The target is a fimbrial protein from Serratia symbiotica: MASQQEVKLGHITQNELKDQGSSKPRPFGIQLENCDITAVGKVVSITFDGSTAGSGTTANLLGIPGVRGAGIAITDANGNRIALGQKTSLLKLVQGDNRLYFSAYLQGLASAAVVPGEFSSIADFVIDYQ

The starting binder is a nanobody, numbered sequentially along its chain: EVQLAESGGGLVEPGGSLRLSCAASGRIKRIFIMGWGRQAPGKQRELVATIFTKGKAKYVDSVKGRFTISRDNAKNTVYLQMNSLKPEDTAVYYCNADFVDLDDEIGESWGQGTQVTVSS

The predicted pose of the binder on its target:
């Protein structure tokens, strides 16, 4: 079972984030190896955790250390926002190896201007078998 | 490899409409996100719109209400209906796809671009 995933958001300009704009979403996967659906069930949900950023309609984004003007949005495979701490809808498993797909993008915030520079952030996830 | 083939660009008067299309082919297991970017002369490429498999779309603010992205998953094809075109929409429009290939690796591909020119 993979414990960490690197998600590269690519080059993002200040103009993409102005006026609460957002960057291109980038897909990523979480690998679940050797699932025995007779033991753990045929569905799971995922909860992402980490430091939070944003407020109002852009609340519960993943915060970026040292950055006040942007946060990271996480979505399911269909583009629906997953707030930090929110369980996803149920995801179907198959016997054996599974890969669950999500996306991430950078979301500009009204609270501050985005300062150019390199950045990274870390989120944890919890798998909830049914 | 995944290839993207765009069509539908052209010259149009302000206020006019164009419909772009783009078909993906190659070693594709599934396509998660399709979209369009554009690049005007002397500017960086900017995202215009993206669409997820079940139809959820995102747009840059400058095109909201004027452009509509859609996709036909059976044909691996994405469309951009562009209405109420303005001279500032003049650019090369590039198709984009984020996919999982037949080796279960996530990849990204861009098309060669199609010119859209809006002028009187």
């Amino acid at each position: 079972m993979a414990s960490q995933q690197e998600v590269k958001l690519g080059h993002i300009t200040q103009n993409e984030l102005k006026d609460q704009g957002s960057s291109k979403p980038r897909p990523f996967g979480i690998q679940l190896e050797n699932c025995d659906i007779t033991a753990v069930g045929k569905v799971v949900s995922i909860t992402f955790d980490g430091s939070t950023a944003g407020s109002g309609t852009t609340a519960n984004l993943l915060g970026i250390p040292g950055v006040r003007g942007a946060g990271i949005a996480i979505t399911d495979a269909n583009g629906n926002r997953i707030a930090l701490g929110q369980k996803t809808s149920l995801l179907k498993l198959v016997q054996g190896d599974n890969r669950l797909y999500f996306s991430a993008y950078l979301q500009g915030l009204a609270s501050a201007a985005v300062v150019p520079g390199e950045f990274s952030s870390i989120a944890d996830f919890v798998i909830d078998y049914q | 490899e995944v290839q993207l083939a765009e069509s539908g660009g052209g010259l149009v008067e302000p206020g006019g409409s164009l419909r772009l299309s783009c078909a993906a082919s190659g070693r594709i297991k599934r396509i998660f996100i399709m979209g369009w970017g554009r690049q005007a002369p002397g500017k960086q490429r900017e995202l215009v719109a993206t669409i997820f498999t079940k139809g959820k779309a995102k747009y840059v603010d400058s095109v909201k209400g004027r452009f509509t992205i859609s996709r036909d998953n059976a044909k691996n094809t994405v469309y951009l209906q562009m209405n109420s075109l303005k001279p500032e929409d003049t650019a090369v429009y590039y198709c984009n796809a984020d996919f999982v290939d037949l080796d279960d690796e996530i990849g990204e591909s861009w098309g060669q671009g199609t010119q859209v020119t809006v002028s009187s």

All structures here are predicted, and every change in binding reflects a computer model's assessment of them rather than a measurement.

The first round makes the swap K56Y in the binder's CDR2, where Lys56 lies against Gly79 and Asn80 in a target loop. The variant ranks worse than the starting design, which remains the reference. Tyrosine keeps only the Gly79 contact, binder Phe52 leaves target Ser103, and binder Asp61 ends up near the like-charged target Asp19. A flexible lysine may follow this loop better than a rigid ring.

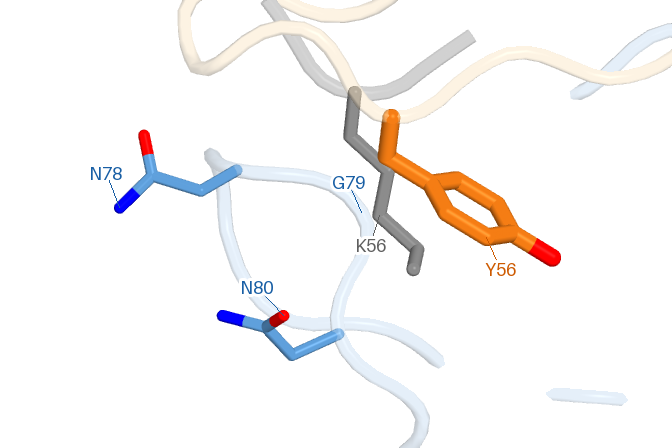
K56Y near target Asn78, Gly79 and Asn80, with the old side chain in gray, the new one in orange and target residues in blue. Dashes in these pictures mark polar contacts in a single prediction; a bond that most other predictions lack is treated as absent in the text.

Next comes D104Y in CDR3, where Asp104 forms a backbone hydrogen bond with target Arg99. Predicted binding is essentially unchanged, and the reference stays. Tyrosine makes the same bond, probably because a main-chain interaction depends little on the attached side chain.

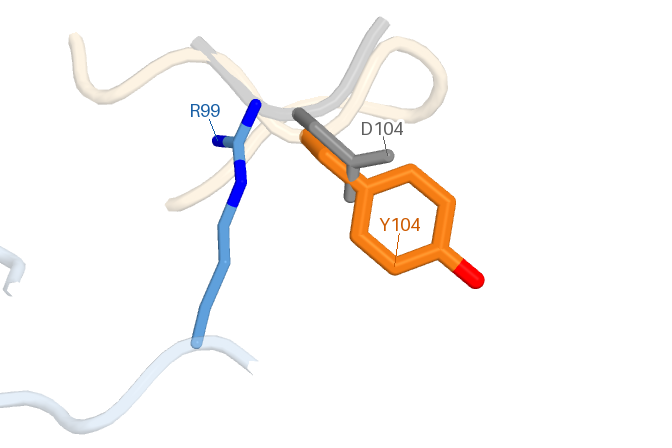
D104Y beside target Arg99.

K54T shortens a CDR2 lysine that rests on target Asn78. This design underperforms in silico and is dropped. Threonine still touches Asn78 and even hydrogen-bonds to its backbone, so the contacts do not explain the loss. Lysine's length or charge may matter.

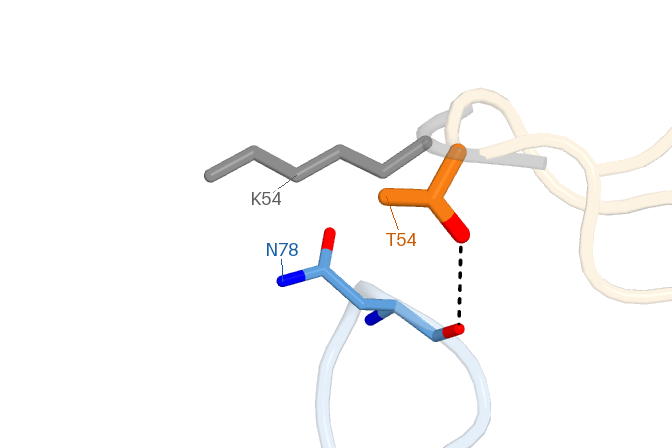
K54T beside target Asn78.

Also in CDR2, Lys58 hydrogen-bonds to target Ser22 and leans on Pro25. With K58L, the design ranks about level with the reference, which is retained. Leucine keeps the Pro25 contact but cannot make the hydrogen bond, and binder Phe52 loses touch with target Ser103. The Ser22 bond seems dispensable, perhaps because water competes well for exposed polar groups.

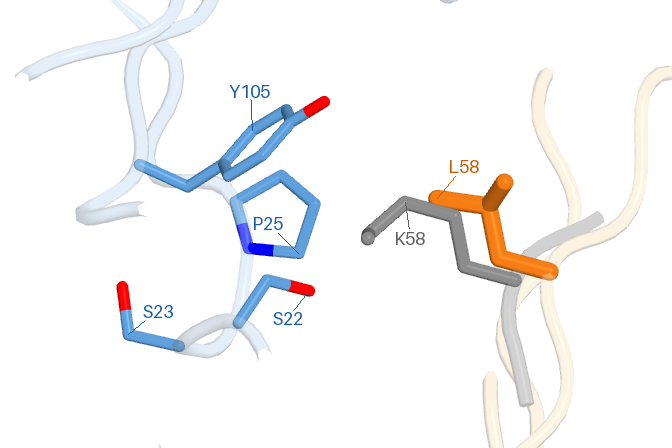
K58L with target Ser22, Ser23, Pro25 and Tyr105.

F52T replaces a CDR2 ring that sits against target Pro25, Asn78, Gly79 and Ser103. The result is a predicted loss. Threonine finds no lasting contact, and the nanobody shifts: its Arg30 bonds to target Asn78, its Ile33 meets Lys24 and its Lys58 bonds to the Ser22 backbone, while its Lys56 leaves Gly79. The ring likely fills a space that helps seat the binder.

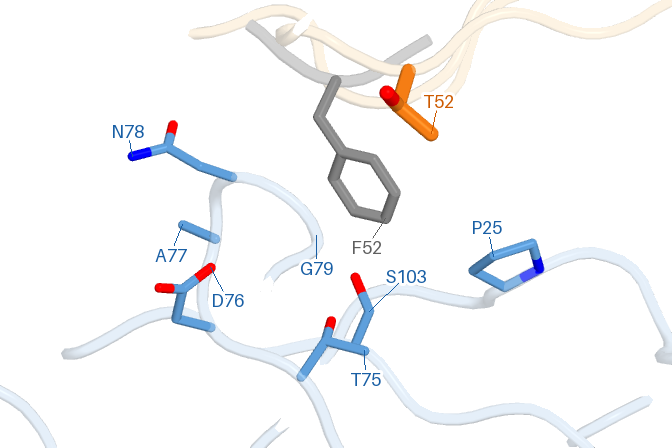
F52T with target Pro25, Thr75, the Asp76 to Gly79 stretch and Ser103.

F52R puts a long, charged side chain in place of the same phenylalanine. It gives a poorer predicted binder, so Phe52 stays. Arginine reaches target Pro25 and Gly79 and hydrogen-bonds to Ser103, but misses Asn78. Again, binder Lys58 bonds to the target's Ser22 backbone and binder Lys56 leaves Gly79. Together, the two swaps suggest that this spot prefers a broad, nonpolar face, which length and a hydrogen bond do not replace.

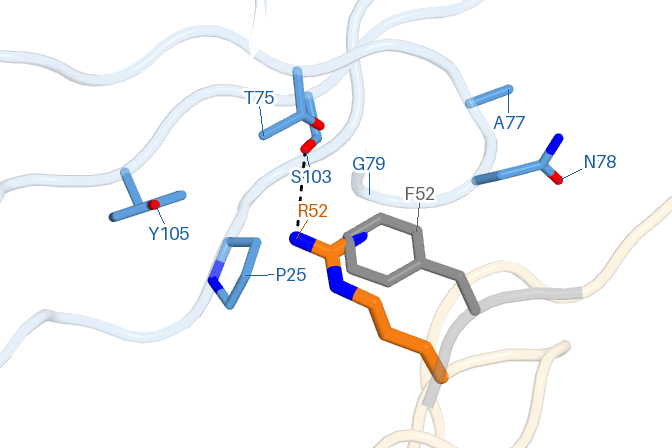
F52R among target Pro25, Thr75, Ala77, Asn78, Gly79, Ser103 and Tyr105.

In CDR1, I33W enlarges an isoleucine that touches target Pro25. The variant ranks worse and is set aside. Tryptophan spreads over target Pro25, Arg26, Pro27 and Ser103, while binder Phe52 loses Ser103. The bulky ring may crowd its neighbors, so touching more of the target need not mean fitting it better.

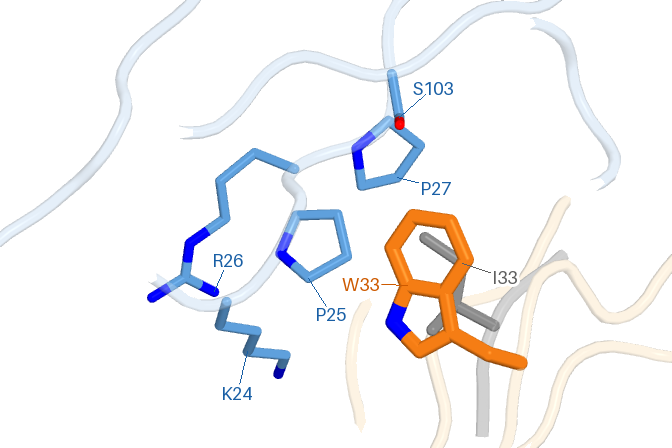
I33W with target Lys24, Pro25, Arg26, Pro27 and Ser103.

D104G removes the side chain from the CDR3 aspartate whose backbone bonds to target Arg99. There is no appreciable predicted change, and the reference holds. Glycine keeps that bond and adds a backbone hydrogen bond with target Tyr101. Since aspartate, tyrosine and glycine fare alike, this position appears to work through its main chain.

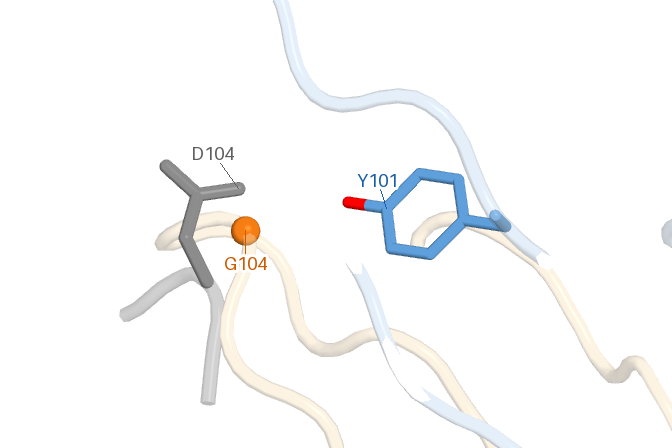
D104G near target Tyr101.

Further along CDR3, Glu108 forms salt bridges with target Lys24 and Arg26, and E108D shortens it by one carbon. The variant ties with the reference in silico and is not adopted. Aspartate holds Arg26 but loses the bridge to Lys24, against which binder Asn96 now packs. Retaining the charge and the Arg26 pairing seems sufficient.

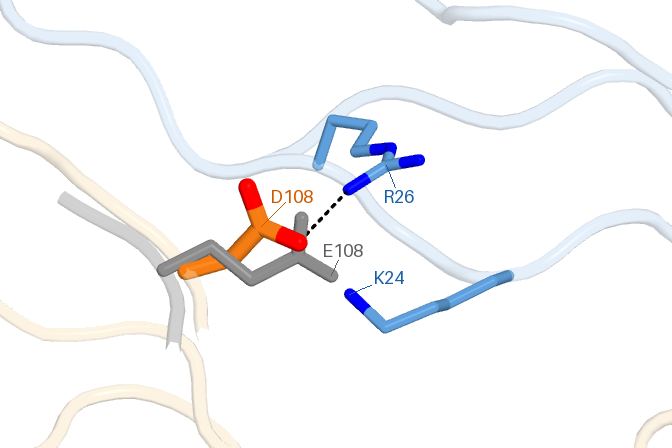
E108D facing target Lys24 and Arg26.

E108P exchanges the same glutamate, with its bridges to target Lys24 and Arg26, for proline. A predicted loss follows, and Glu108 stays. Proline only grazes Arg26 and forms no salt bridge. Set beside the aspartate result, this points to a need for negative charge, although proline's restricted backbone could also contribute.

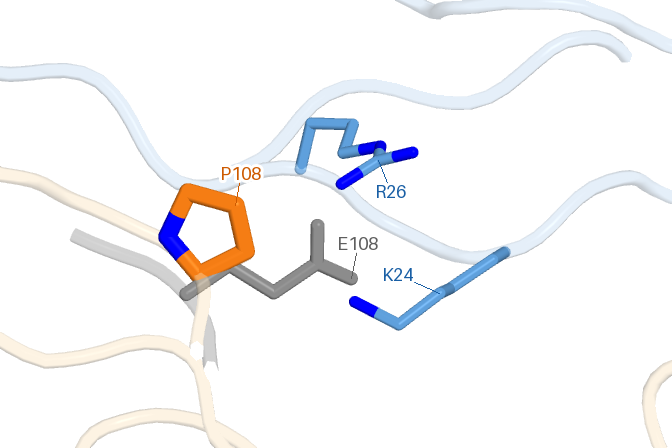
E108P facing target Lys24 and Arg26.

G107R adds a side chain at a CDR3 glycine that has no stable contact with the target. This design outperforms the reference in silico and takes its place. Arginine makes no stable contact either, and binder Phe52 loses target Ser103, so the contacts leave the gain unexplained. Replacing glycine might restrict the loop's flexibility. The Phe52 contact with Ser103 has now vanished in better, worse and level designs, making it a poor guide.

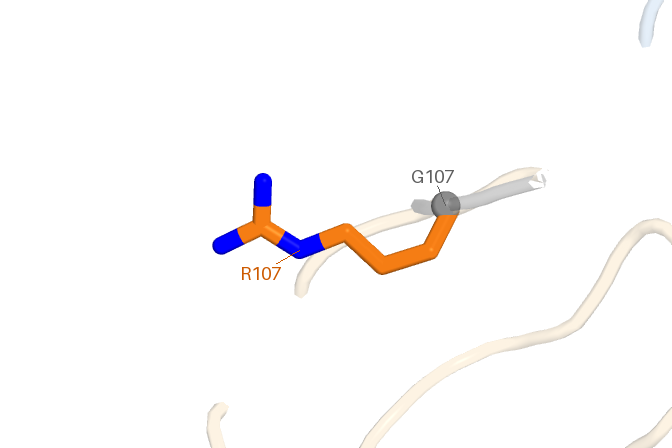
G107R, with no target residue close enough to be drawn.

With Arg107 in place, T53P alters a CDR2 threonine that only brushes target Asn78. It ranks better and becomes the reference. Proline lightly touches target Ala77 and Asn78, and binder Arg30 now rests on target Tyr101. With so little direct contact, the benefit plausibly comes from proline holding CDR2 in a suitable shape.

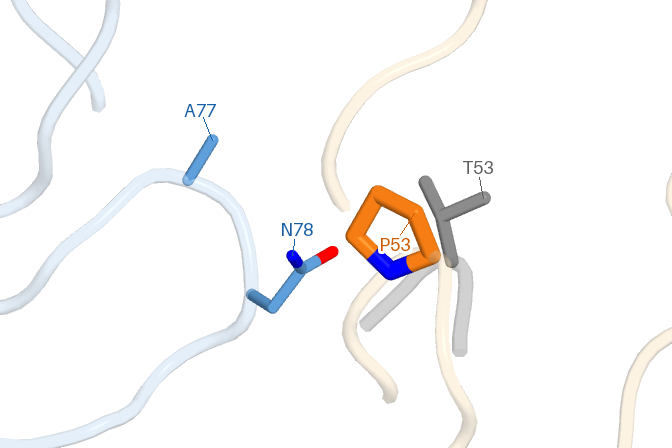
T53P beside target Ala77 and Asn78.

K54T returns on this background, again replacing the lysine that lies on target Asn78. It underperforms in silico here too, so Lys54 is kept. Threonine touches Asn78 and bonds to its backbone, and binder Lys56 bonds to the backbone of target Gly79. However, binder Arg30 leaves target Tyr101 and binder Phe32 leaves Pro27. The repeated loss suggests a real preference in the model for lysine over threonine, despite the added hydrogen bonds.

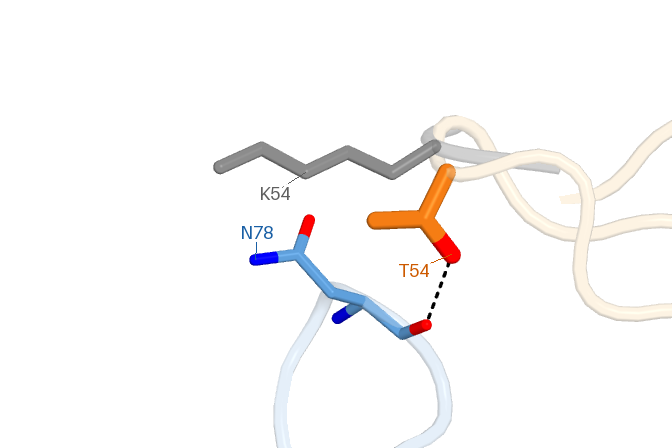
K54T beside target Asn78, in the design carrying Pro53 and Arg107.

E105R reverses the charge of a CDR3 glutamate that just skims target Arg99. The ranking hardly moves, and the reference stands. The new arginine has no persistent target contact, so this position probably lies too far out for its charge to matter much.

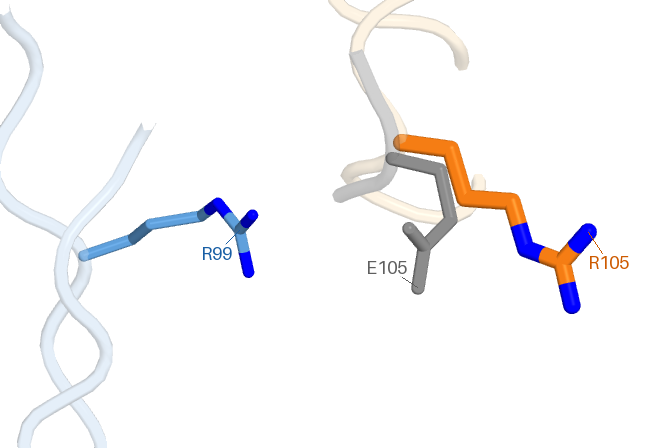
E105R near target Arg99.

In CDR1, R30F replaces the arginine resting on target Tyr101. Predicted binding stays about the same, and the swap is not carried forward. Phenylalanine also lies against Tyr101, while binder Lys58 slips off target Pro25. Either side chain can offer a flat surface to a tyrosine ring, which may explain the tie.

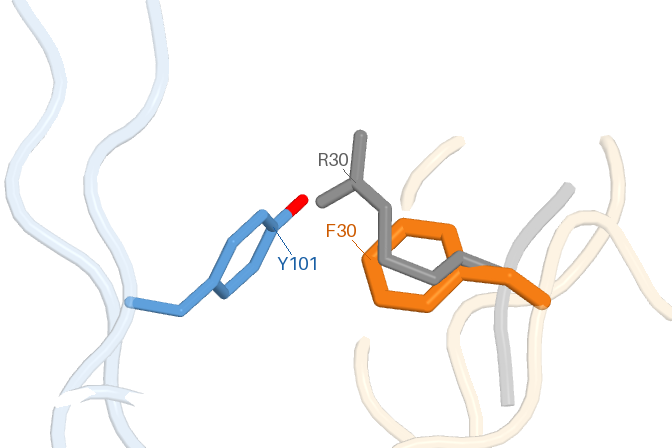
R30F against target Tyr101.

F32L trims a CDR1 phenylalanine that, in the current reference, touches target Pro27, Ala77 and Tyr101. The swap brings a predicted gain and sets a new reference. Leucine keeps Pro27 and Tyr101 but gives up Ala77. Binder Ile33 now reaches target Pro27, and binder Lys56 hydrogen-bonds to the backbone of target Gly79. A smaller hydrophobic side chain may let the neighboring residues settle closer.

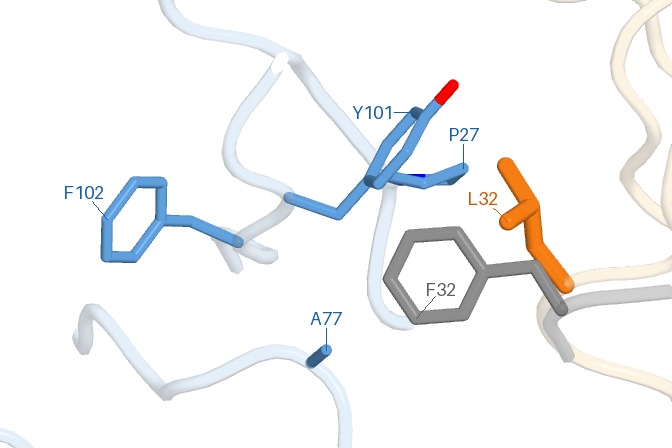
F32L with target Pro27, Ala77, Tyr101 and Phe102.

K58M revisits the CDR2 lysine that bonds to target Ser22 and touches Pro25. It ranks neither better nor worse, leaving the reference unchanged. Methionine lies against target Pro25 and Tyr105, without the Ser22 bond. As with leucine, a nonpolar chain beside Pro25 appears to serve as well as lysine.

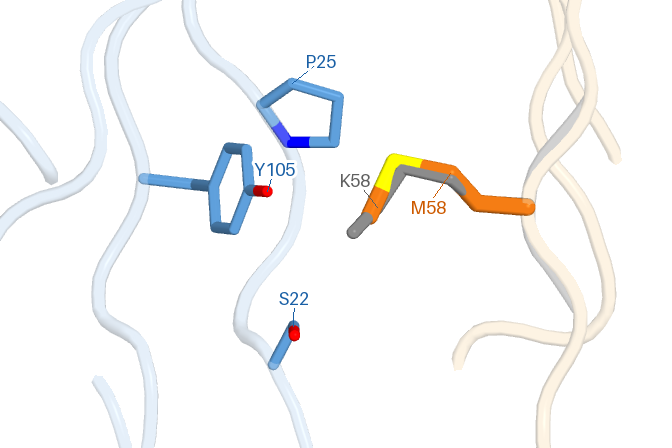
K58M with target Ser22, Pro25 and Tyr105.

The best design overall carries F32L, T53P and G107R. It is a far better predicted binder than the start, and its interface is modelled with confidence: EVQLAESGGGLVEPGGSLRLSCAASGRIKRILIMGWGRQAPGKQRELVATIFPKGKAKYVDSVKGRFTISRDNAKNTVYLQMNSLKPEDTAVYYCNADFVDLDDEIRESWGQGTQVTVSS

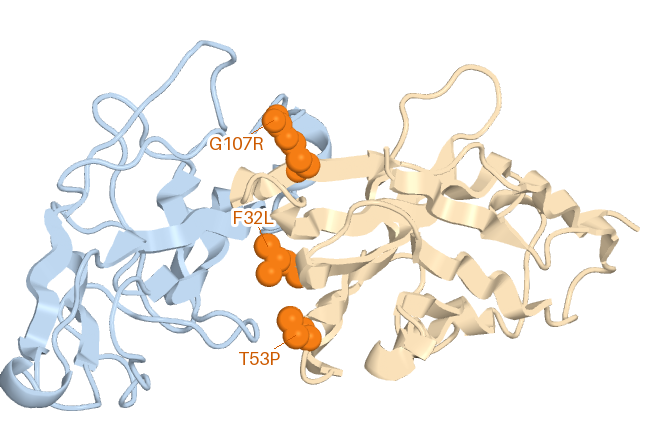
The final complex, with the target in pale blue, the binder in pale orange and the side chains that differ from the start as orange spheres.

Against this target, the predictions favor well-fitted nonpolar packing around its Pro25, Pro27 and Tyr101. On the binder, that means phenylalanine at 52, spanning target Pro25 and the Asn78 to Gly79 loop, and moderately sized side chains, leucine at 32 and isoleucine at 33. Binder Val100 and Ile106 also cover target Tyr101, though neither is varied here.

The target's Lys24 and Arg26 appear to call for acidic partners: glutamate or aspartate at binder position 108, alongside the untested Asp98, which pairs with Lys24. Along the target's Asn78 and Gly79, the predictions favor binder lysines at 54 and 56, with proline at 53. Arginine is preferred to glycine at binder position 107, for reasons the contacts do not reveal. Binder positions 30, 58, 104 and 105 tolerate the swaps tried, with 104 reaching target Arg99 through its backbone.

The predictions argue against giving up the binder's ring at 52 or its acid at 108, placing bulky aromatics at 33 or 56, and shortening Lys54 to threonine. An extra contact or hydrogen bond is not, by itself, a reason to expect tighter binding.